# Mutational analysis of a nanobody against a Brachyspira TPR protein

The target was a TPR domain-containing protein from Brachyspira.

Target sequence: MHGAYMKYIIILFIIITNIIYSYESKEINNFYNEYYSSSYSIKSIENNTSRTYKNIYALIKSKSITNEKEKYNYLKDAINANKDYTKSEDIDYLISVSELMSYIVYYSGLSEKISFGSKSKEIYKDILEKDNSNFFALLGTAIGYMHAPAIAGGSNKKAFEYFNEALDNAKEKYQKYLSYIWLSQYYFKVKDDENYNKYIEMSKEIYENGELLKEAIERNNTKNKPL

Starting nanobody, numbered sequentially like the target rather than by an antibody scheme: EVQLVESGGRLVRTGGSLRLSCAASGSTPSLDHMGWFRQAPGKEREVVALIRVENGETWHADFVKGRFTISRDNAKNTVYLQMNSLKPEDTAVYYCAASWHPTNKAYWGQGTQVTVSS

Predicted starting complex, target first:
């Protein structure tokens, strides 16, 4: 009698858990598909009580802050709200934390670049051990390898491998857009003008007036740097 | 191609001090970071300290904090490692390294032996 009862409880718990995960992942993809296509609005998530959505909101909001010290402080506060992230097994949540850490690196001094960069890389590594085809973990790993100096673990070769693996696993339209942009930035960094222009054009075919693509082109032309 | 030439490694007693030097020369890629690494017998090479060429910011590994200081002379394109309060555990071959930003390629010196006697 106990064995049959426990079996039904376990089965019900598995079903409920899978439904909850499936619903949130779909909602996140729907948000990103709309965001990258042209809306650039974060209004639909600004009052969401989920820590995952609060982190996504904070990341996107931070990009509109023009003063670099204010942006750094905003990102630092957002990261500090996640002090227990290592206790979580929620992949979408962990991605949202790692993306905050990856972004604050651009505005951090050398010691914090190493600290946040290492934490972000470790999060993506742990995700890939559970889900070896996760788009965001593959893309984030590639970006890390591209930006890190060679003597600090950077590698153009590994960046290229992970960018292509991310593209191979890009199931959503916005994910292909992100992959093409970042491949164009890789080719910009290694000074391959032919492939740079190719992936810029492929990005335009996805979203011709996408804001991230405009930012990339402007930075490439005015600063002579990748994203 | 960048050439890195280290100097200054020698035998020193525990508690002593030593200064390593590394001159960068050669063809002219834009170096973005320079640093010091070490490799003890039977161990993996490990990072000791880094310096960002653009702005002089530094980083030091925890196992050397307070004892070692990386610095750079921009005029001479030379990086230094000041090593104080040396311990036998600091015995290793010390390597200068530099990164070239466009290719993300690392350049390594030949290494200089530091030996700390008890």
């Amino acid at each position: 009698m106990h064995g049959a009862y426990m079996k039904y409880i376990i089965i019900l718990f598995i079903i409920i858990t899978n439904i909850i995960y499936s619903y949130e992942s779909k909602e996140i993809n729907n948000f990103y598909n709309e965001y990258y296509s042209s809306s650039y609005s974060i209004k639909s998530i600004e009052n969401n009580t989920s820590r995952t959505y609060k982190n996504i909101y904070a990341l996107i909001k931070s990009k509109s802050i023009t003063n670099e010290k204010e942006k750094y402080n905003y990102l630092k506060d957002a990261i500090n709200a996640n002090k227990d992230y290592t206790k979580s097994e929620d992949i979408d949540y962990l991605i949202s934390v790692s993306e905050l850490m990856s972004y604050i690196v651009y505005y951090s001094g050398l010691s914090e670049k190493i600290s946040f960069g290492s934490k972000s890389k470790e999060i993506y590594k742990d995700i890939l051990e559970k889900d070896n085809s996760n788009f965001f973990a593959l893309l984030g790993t590639a970006i890390g390898y591209m930006h890190a100096p060679a003597i600090a673990g950077g590698s153009n070769k590994k960046a290229f491998e992970y960018f292509n693996e991310a593209l191979d696993n890009a199931k959503e339209k916005y994910q292909k857009y992100l992959s093409y942009i970042w491949l164009s930035q890789y080719y910009f960094k290694v000074k391959d003008d032919e492939n740079y222009n190719k992936y810029i054009e492929m990005s335009k075919e996805i979203y011709e007036n996408g804001e991230l693509l405009k930012e990339a082109i402007e930075r490439n032309n005015t600063k002579n740097k990748p994203l | 191609e960048v050439q890195l030439v280290e100097s200054g490694g020698r035998l020193v007693r525990t508690g002593g001090s030593l200064r390593l030097s590394c001159a960068a020369s050669g063809s002219t890629p834009s170096l973005d970071h320079m640093g010091w690494f070490r490799q003890a017998p039977g161990k993996e090479r490990e990072v000791v300290a880094l310096i960002r060429v653009e702005n002089g910011e530094t980083w030091h590994a925890d196992f050397v904090k307070g004892r070692f200081t990386i610095s750079r002379d921009n005029a001479k394109n030379t990086v230094y490692l000041q090593m104080n309060s040396l311990k036998p555990e600091d015995t290793a071959v010390y390597y200068c390294a530099a990164s070239w930003h466009p290719t993300n390629k690392a350049y390594w010196g030949q290494g200089t032996q530091v030996t700390v006697s008890s």

All structures and binding outcomes were predicted by computation, and none was measured.

1. The first variant combined A98K and S99T in CDR3, where Ala98 grazed target Ile151 and Ser99 lay against target Ala150 and Ile151. It was a far poorer predicted binder than the starting design, which remained the parent. No reliable binding pose emerged. Either larger side chain might have crowded the target loop, but their effects could not be separated.

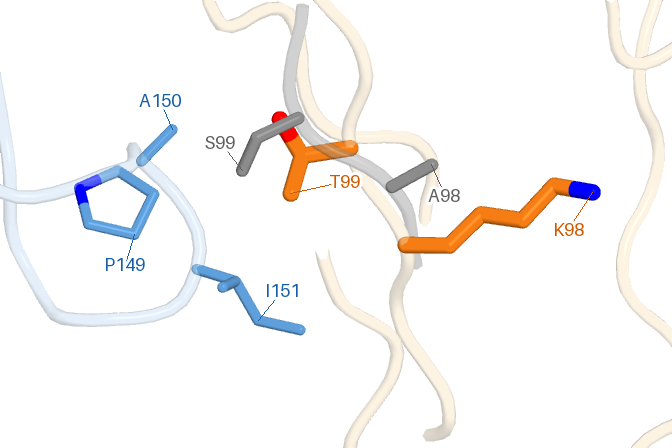
Mutations A98K and S99T with target Pro149, Ala150 and Ile151, showing old side chains in gray, new ones in orange and target residues in blue. The close-ups each come from a single predicted structure, whose polar contacts are dashed; some don't hold up in repeat predictions, and the text doesn't count them.

2. H33Y replaced a CDR1 histidine that rested on target Pro149 and Ile151. Predicted binding hardly changed, and the parent was kept. Tyr33 retained both contacts and also reached target Leu110, suggesting that either ring suited this nonpolar patch.

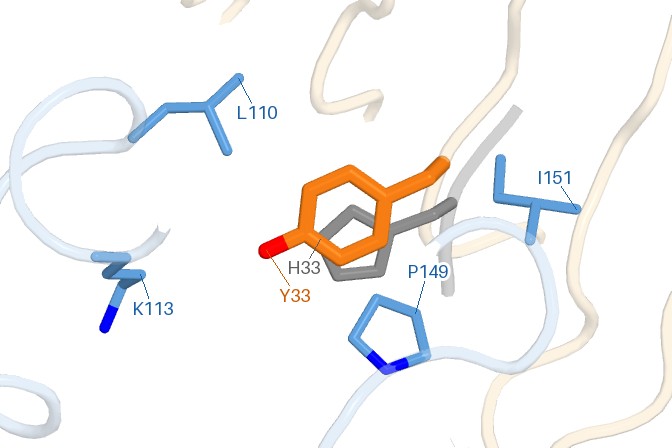
H33Y with target Leu110, Lys113, Pro149 and Ile151.

3. R52D in CDR2 was paired with K105F in CDR3. Binder Arg52 sat near the similarly charged target Lys113, while binder Lys105 only brushed target Ala150. The modelled interaction became much weaker, and the pair was dropped. The variant could not be placed with confidence, so its contacts did not reveal which mutation was responsible.

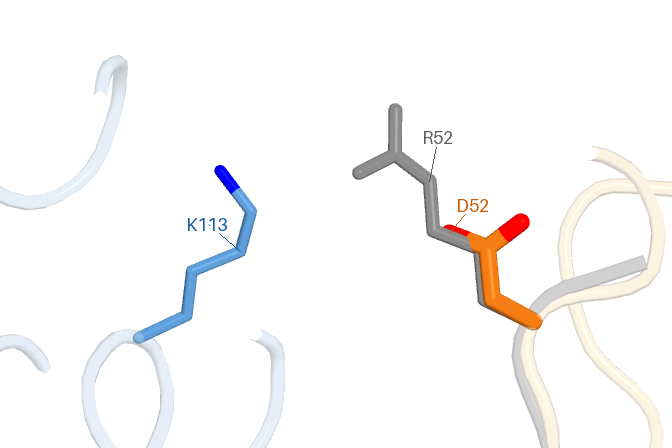
R52D near target Lys113, with the variant superimposed on the parent's pose.

4. L50H and E57R altered CDR2, where Leu50 contacted target Ile151 and Glu57 met target Gly109. The combination was computed to be strongly unfavorable and was discarded. No dependable complex was obtained. Histidine may have spoiled a hydrophobic contact, or arginine may have brought repulsive charge toward target Lys113.

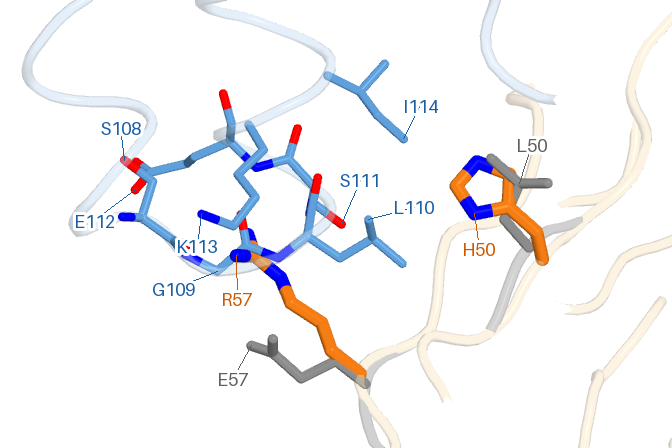
L50H and E57R with the target segment from Ser108 to Ile114.

5. R52K and E57M changed the CDR2 residues beside target Lys113 and Gly109, respectively. Together they were expected to reduce affinity sharply, and the parent stood. The binding pose was uncertain. Keeping a positive charge at binder position 52 while removing a nearby acid may have worsened the charge balance.

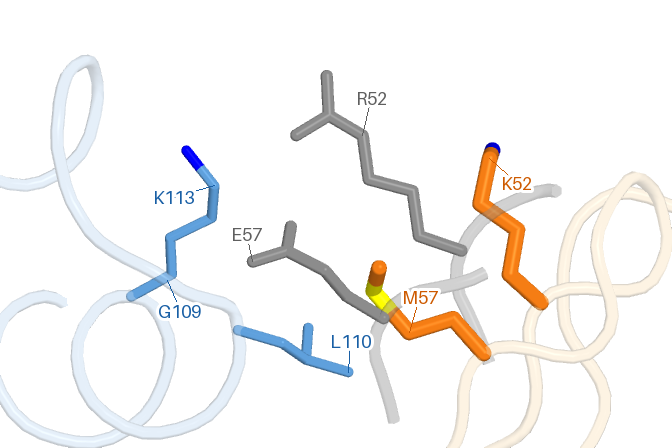
R52K and E57M with target Gly109, Leu110 and Lys113.

6. N104T replaced a CDR3 asparagine that hydrogen-bonded to the target backbone at Ala148 and Ala150 and nestled against target Ala150, Gly154 and Asn156. This much poorer predicted binder was set aside. It had no well-defined pose, perhaps because the shorter, branched threonine could not reproduce the reach and hydrogen bonding of an amide.

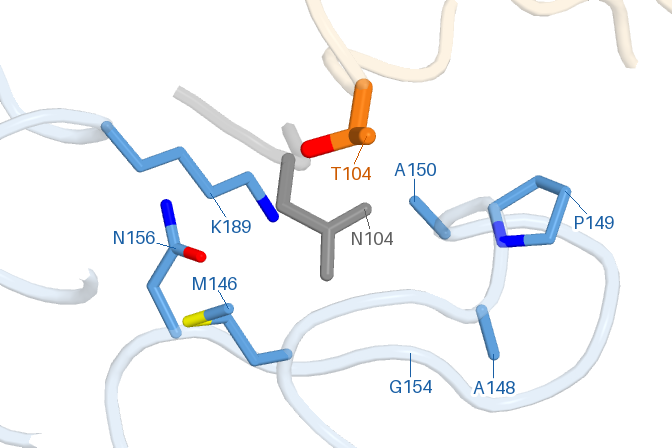
N104T among target residues including Ala148, Ala150, Gly154 and Asn156.

7. A106I enlarged a CDR3 residue in marginal contact with target Ala150 and Ile151. The mutation was computed to be roughly neutral and was not retained. Ile106 packed against both residues, but binder Asn104 lost its packing with target Asn156, so gain and loss may have cancelled.

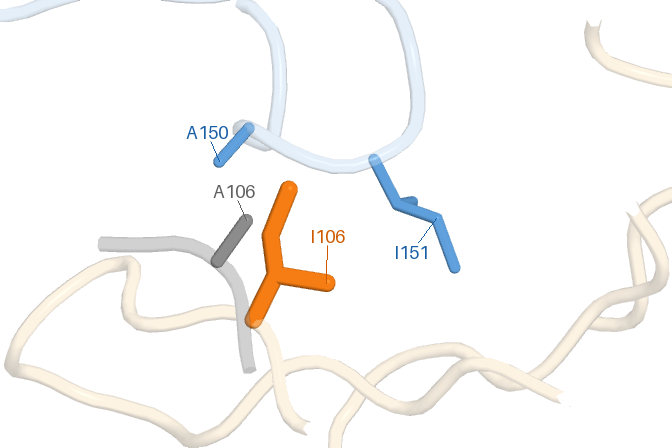
A106I with target Ala150 and Ile151.

8. R52D alone reversed the charge of the CDR2 arginine near target Lys113. The modelled interaction became much stronger, and this variant became the parent. Asp52 only grazed target Leu110, and binder Asn104 lost its hydrogen bond to the backbone of target Ala148, so relief of charge repulsion was a likelier cause than improved packing. In retrospect, the result implicated K105F in variant 3, at least when combined with R52D.

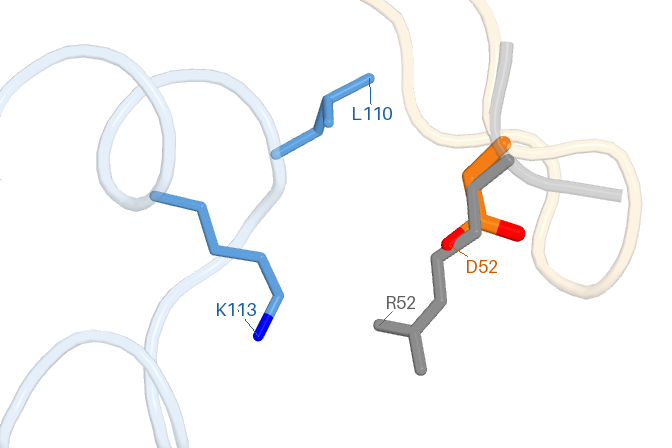
R52D with target Leu110 and Lys113.

9. H33Y in CDR1 was combined with N104D in CDR3. In this parent, His33 touched target Pro149 and Asn104 touched target Asn156. The pair was expected to reduce affinity and was not adopted. Tyr33 contacted target Leu110, Pro149 and Ile151, while Asp104 lay against target Ser155 and Asn156 and hydrogen-bonded to the latter's backbone. Binder Ala106 also met target Ala150. These added contacts did not explain the decline. Since H33Y had been neutral in the earlier parent, suspicion fell on the cost of partly burying a charged aspartate.

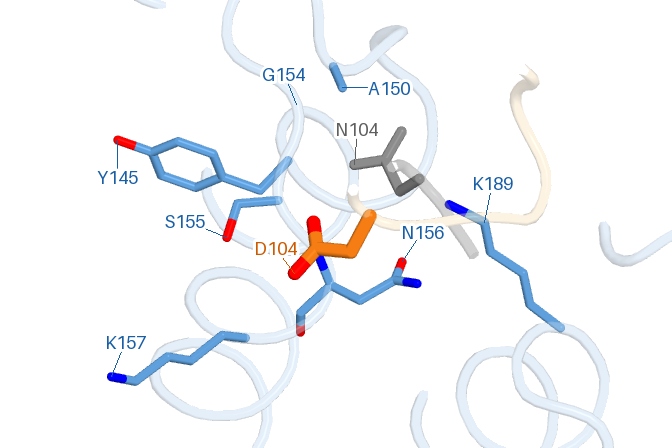
N104D among target residues including Ala150, Gly154, Ser155 and Asn156.

10. A98S added a hydroxyl to the CDR3 alanine that skimmed target Ile151. Expected affinity stayed about level, leaving the parent in place. Ser98 was just as peripheral, although binder Ser99 exchanged packing against target Ala150 for hydrogen bonds to the backbone of target Ala150 and Ile151. Either small residue appeared acceptable at position 98.

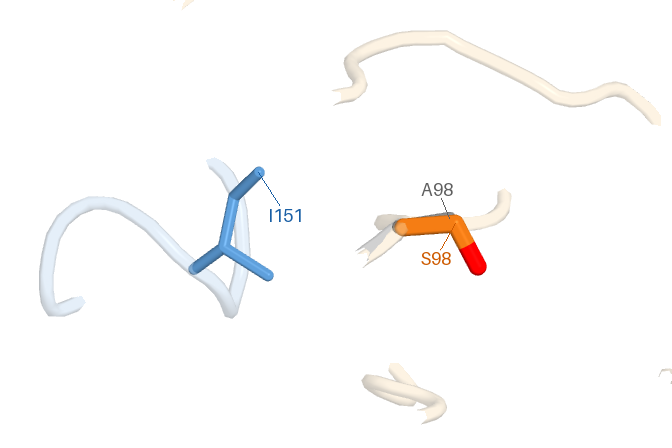
A98S with target Ile151.

11. G35V in CDR1 accompanied P102H in CDR3. Gly35 had lightly touched target Ile151, and Pro102 had done the same with target Asn156 and Lys189. The variant was a far poorer predicted binder and was rejected. With no trustworthy pose, crowding by valine and loss of proline's constraint on CDR3 both remained plausible causes.

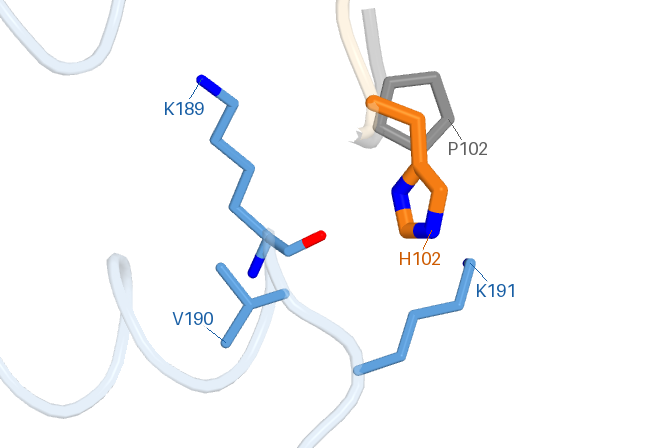
P102H with target Lys189, Val190 and Lys191.

12. V53I changed a CDR2 residue with no persistent target contact, and H101Y changed a CDR3 residue lying against target Lys189. The pair was computed to be favorable and was carried into the new parent. Ile53 still made no stable contact, and Tyr101 stayed on target Lys189. Binder Ser99 traded packing with target Ala150 for hydrogen bonds to the backbone of target Ala150 and Ile151, and the backbone of binder Pro102 bonded to target Asn156. Tyrosine may have seated CDR3 better, although neither mutation was tested alone and the same Ser99 bonds had brought no gain in variant 10.

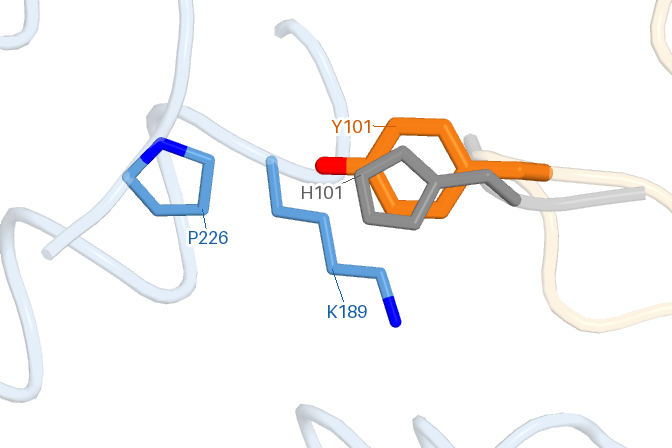
H101Y with target Lys189 and Pro226.

13. S99L replaced the CDR3 serine that now contacted target Pro149 and Ile151 and bonded to the target backbone at Ala150 and Ile151. The modelled interaction weakened greatly, so serine was kept. No convincing pose was found. Leucine lacks a hydroxyl and was probably too bulky to sit so near the target's main chain.

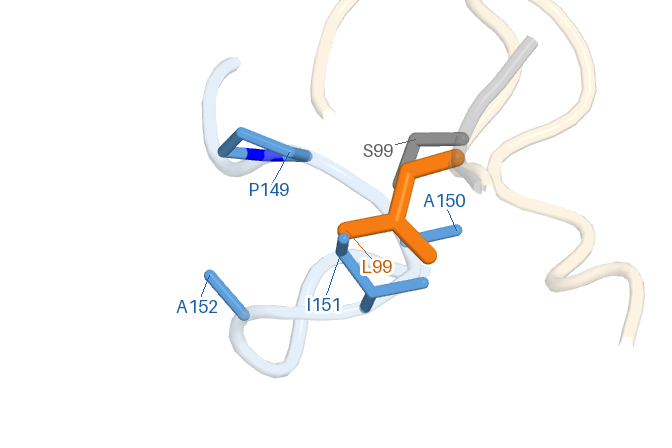
S99L with target Pro149 to Ala152, with the variant superimposed on the parent's pose.

14. P29S in CDR1 and W100T in CDR3 altered residues without consistent target contacts. They were expected to enhance affinity, and the variant became the parent. Neither new side chain engaged the target steadily. Binder Ser99 regained packing with target Ala150, while binder His33 lost it with target Ile151. These shifts offered no clear explanation, and either mutation may have acted indirectly through loop conformation.

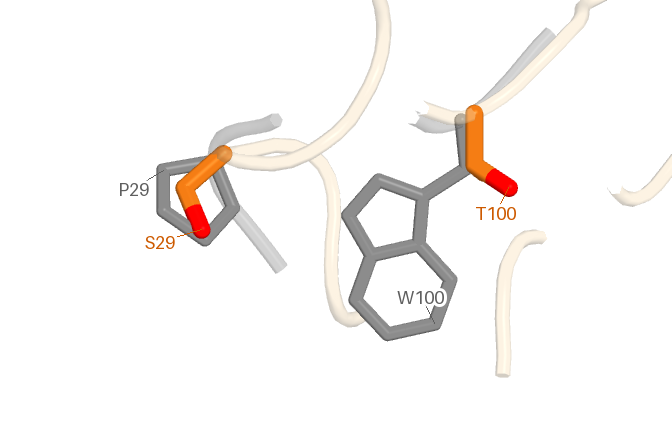
P29S and W100T, with no target residue near enough to be drawn.

15. S99R put a long, charged side chain in place of the CDR3 serine, which touched target Pro149, Ala150 and Ile151 and bonded to the backbone of the latter two. The mutation was computed to be highly unfavorable and was not kept. Arg99 still met target Pro149 and Ile151 but lacked the hydrogen bonds. Binder Asn104 left target Asn156, contacting target Pro149 and bonding to the backbone of target Ala148. As with leucine, and possibly threonine, the site seemed to accommodate a larger residue poorly.

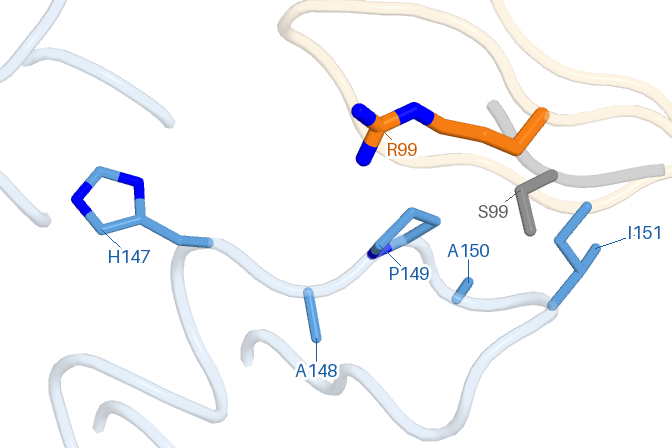
S99R with the target segment from His147 to Ile151.

Variant 14 was the best overall, carrying P29S, R52D, V53I, W100T and H101Y. It was a far better predicted binder than the starting design, and its interface was modelled with confidence.

Final sequence: EVQLVESGGRLVRTGGSLRLSCAASGSTSSLDHMGWFRQAPGKEREVVALIDIENGETWHADFVKGRFTISRDNAKNTVYLQMNSLKPEDTAVYYCAASTYPTNKAYWGQGTQVTVSS

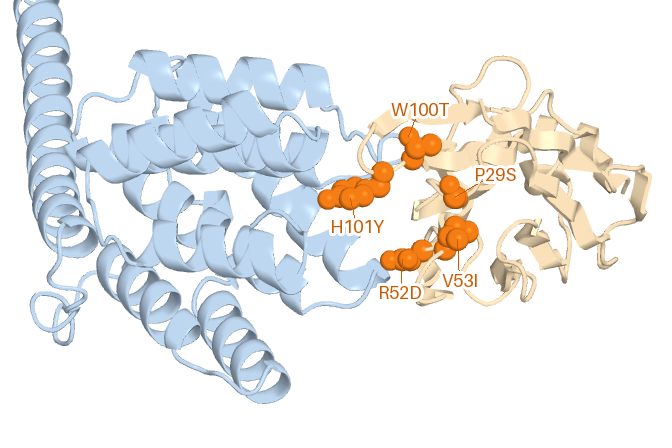
The final complex, with the target in pale blue, the binder in pale orange and side chains that differ from the start as orange spheres.

Overall, the predictions favored a binder that surrounded target Ile151 with nonpolar side chains, supplied by Phe37, Leu50 and Ala97, and met the backbone of that target loop with compact, neutral polar groups. Binder position 99 favored serine, bonded to target Ala150 and Ile151, and position 104 favored asparagine, bonded to target Ala150 and Gly154. The backbone of binder Pro102 and Thr103 engaged target Asn156, while an aromatic ring at position 101 rested on target Lys189.

On the other part of the site, binder Trp59 covered target Leu110, Ser111 and Ile114, with binder Glu57 and Thr58 hydrogen-bonding to target Leu110 and Ser111, respectively. The clearest predicted gain came from aspartate in place of arginine at binder position 52, near target Lys113. Added bulk at binder positions 33 and 106 brought no computed benefit. The predictions argued against positive charge facing target Lys113, enlargement of binder Ser99 and loss of the Asn104 amide, and more tentatively against phenylalanine at binder position 105.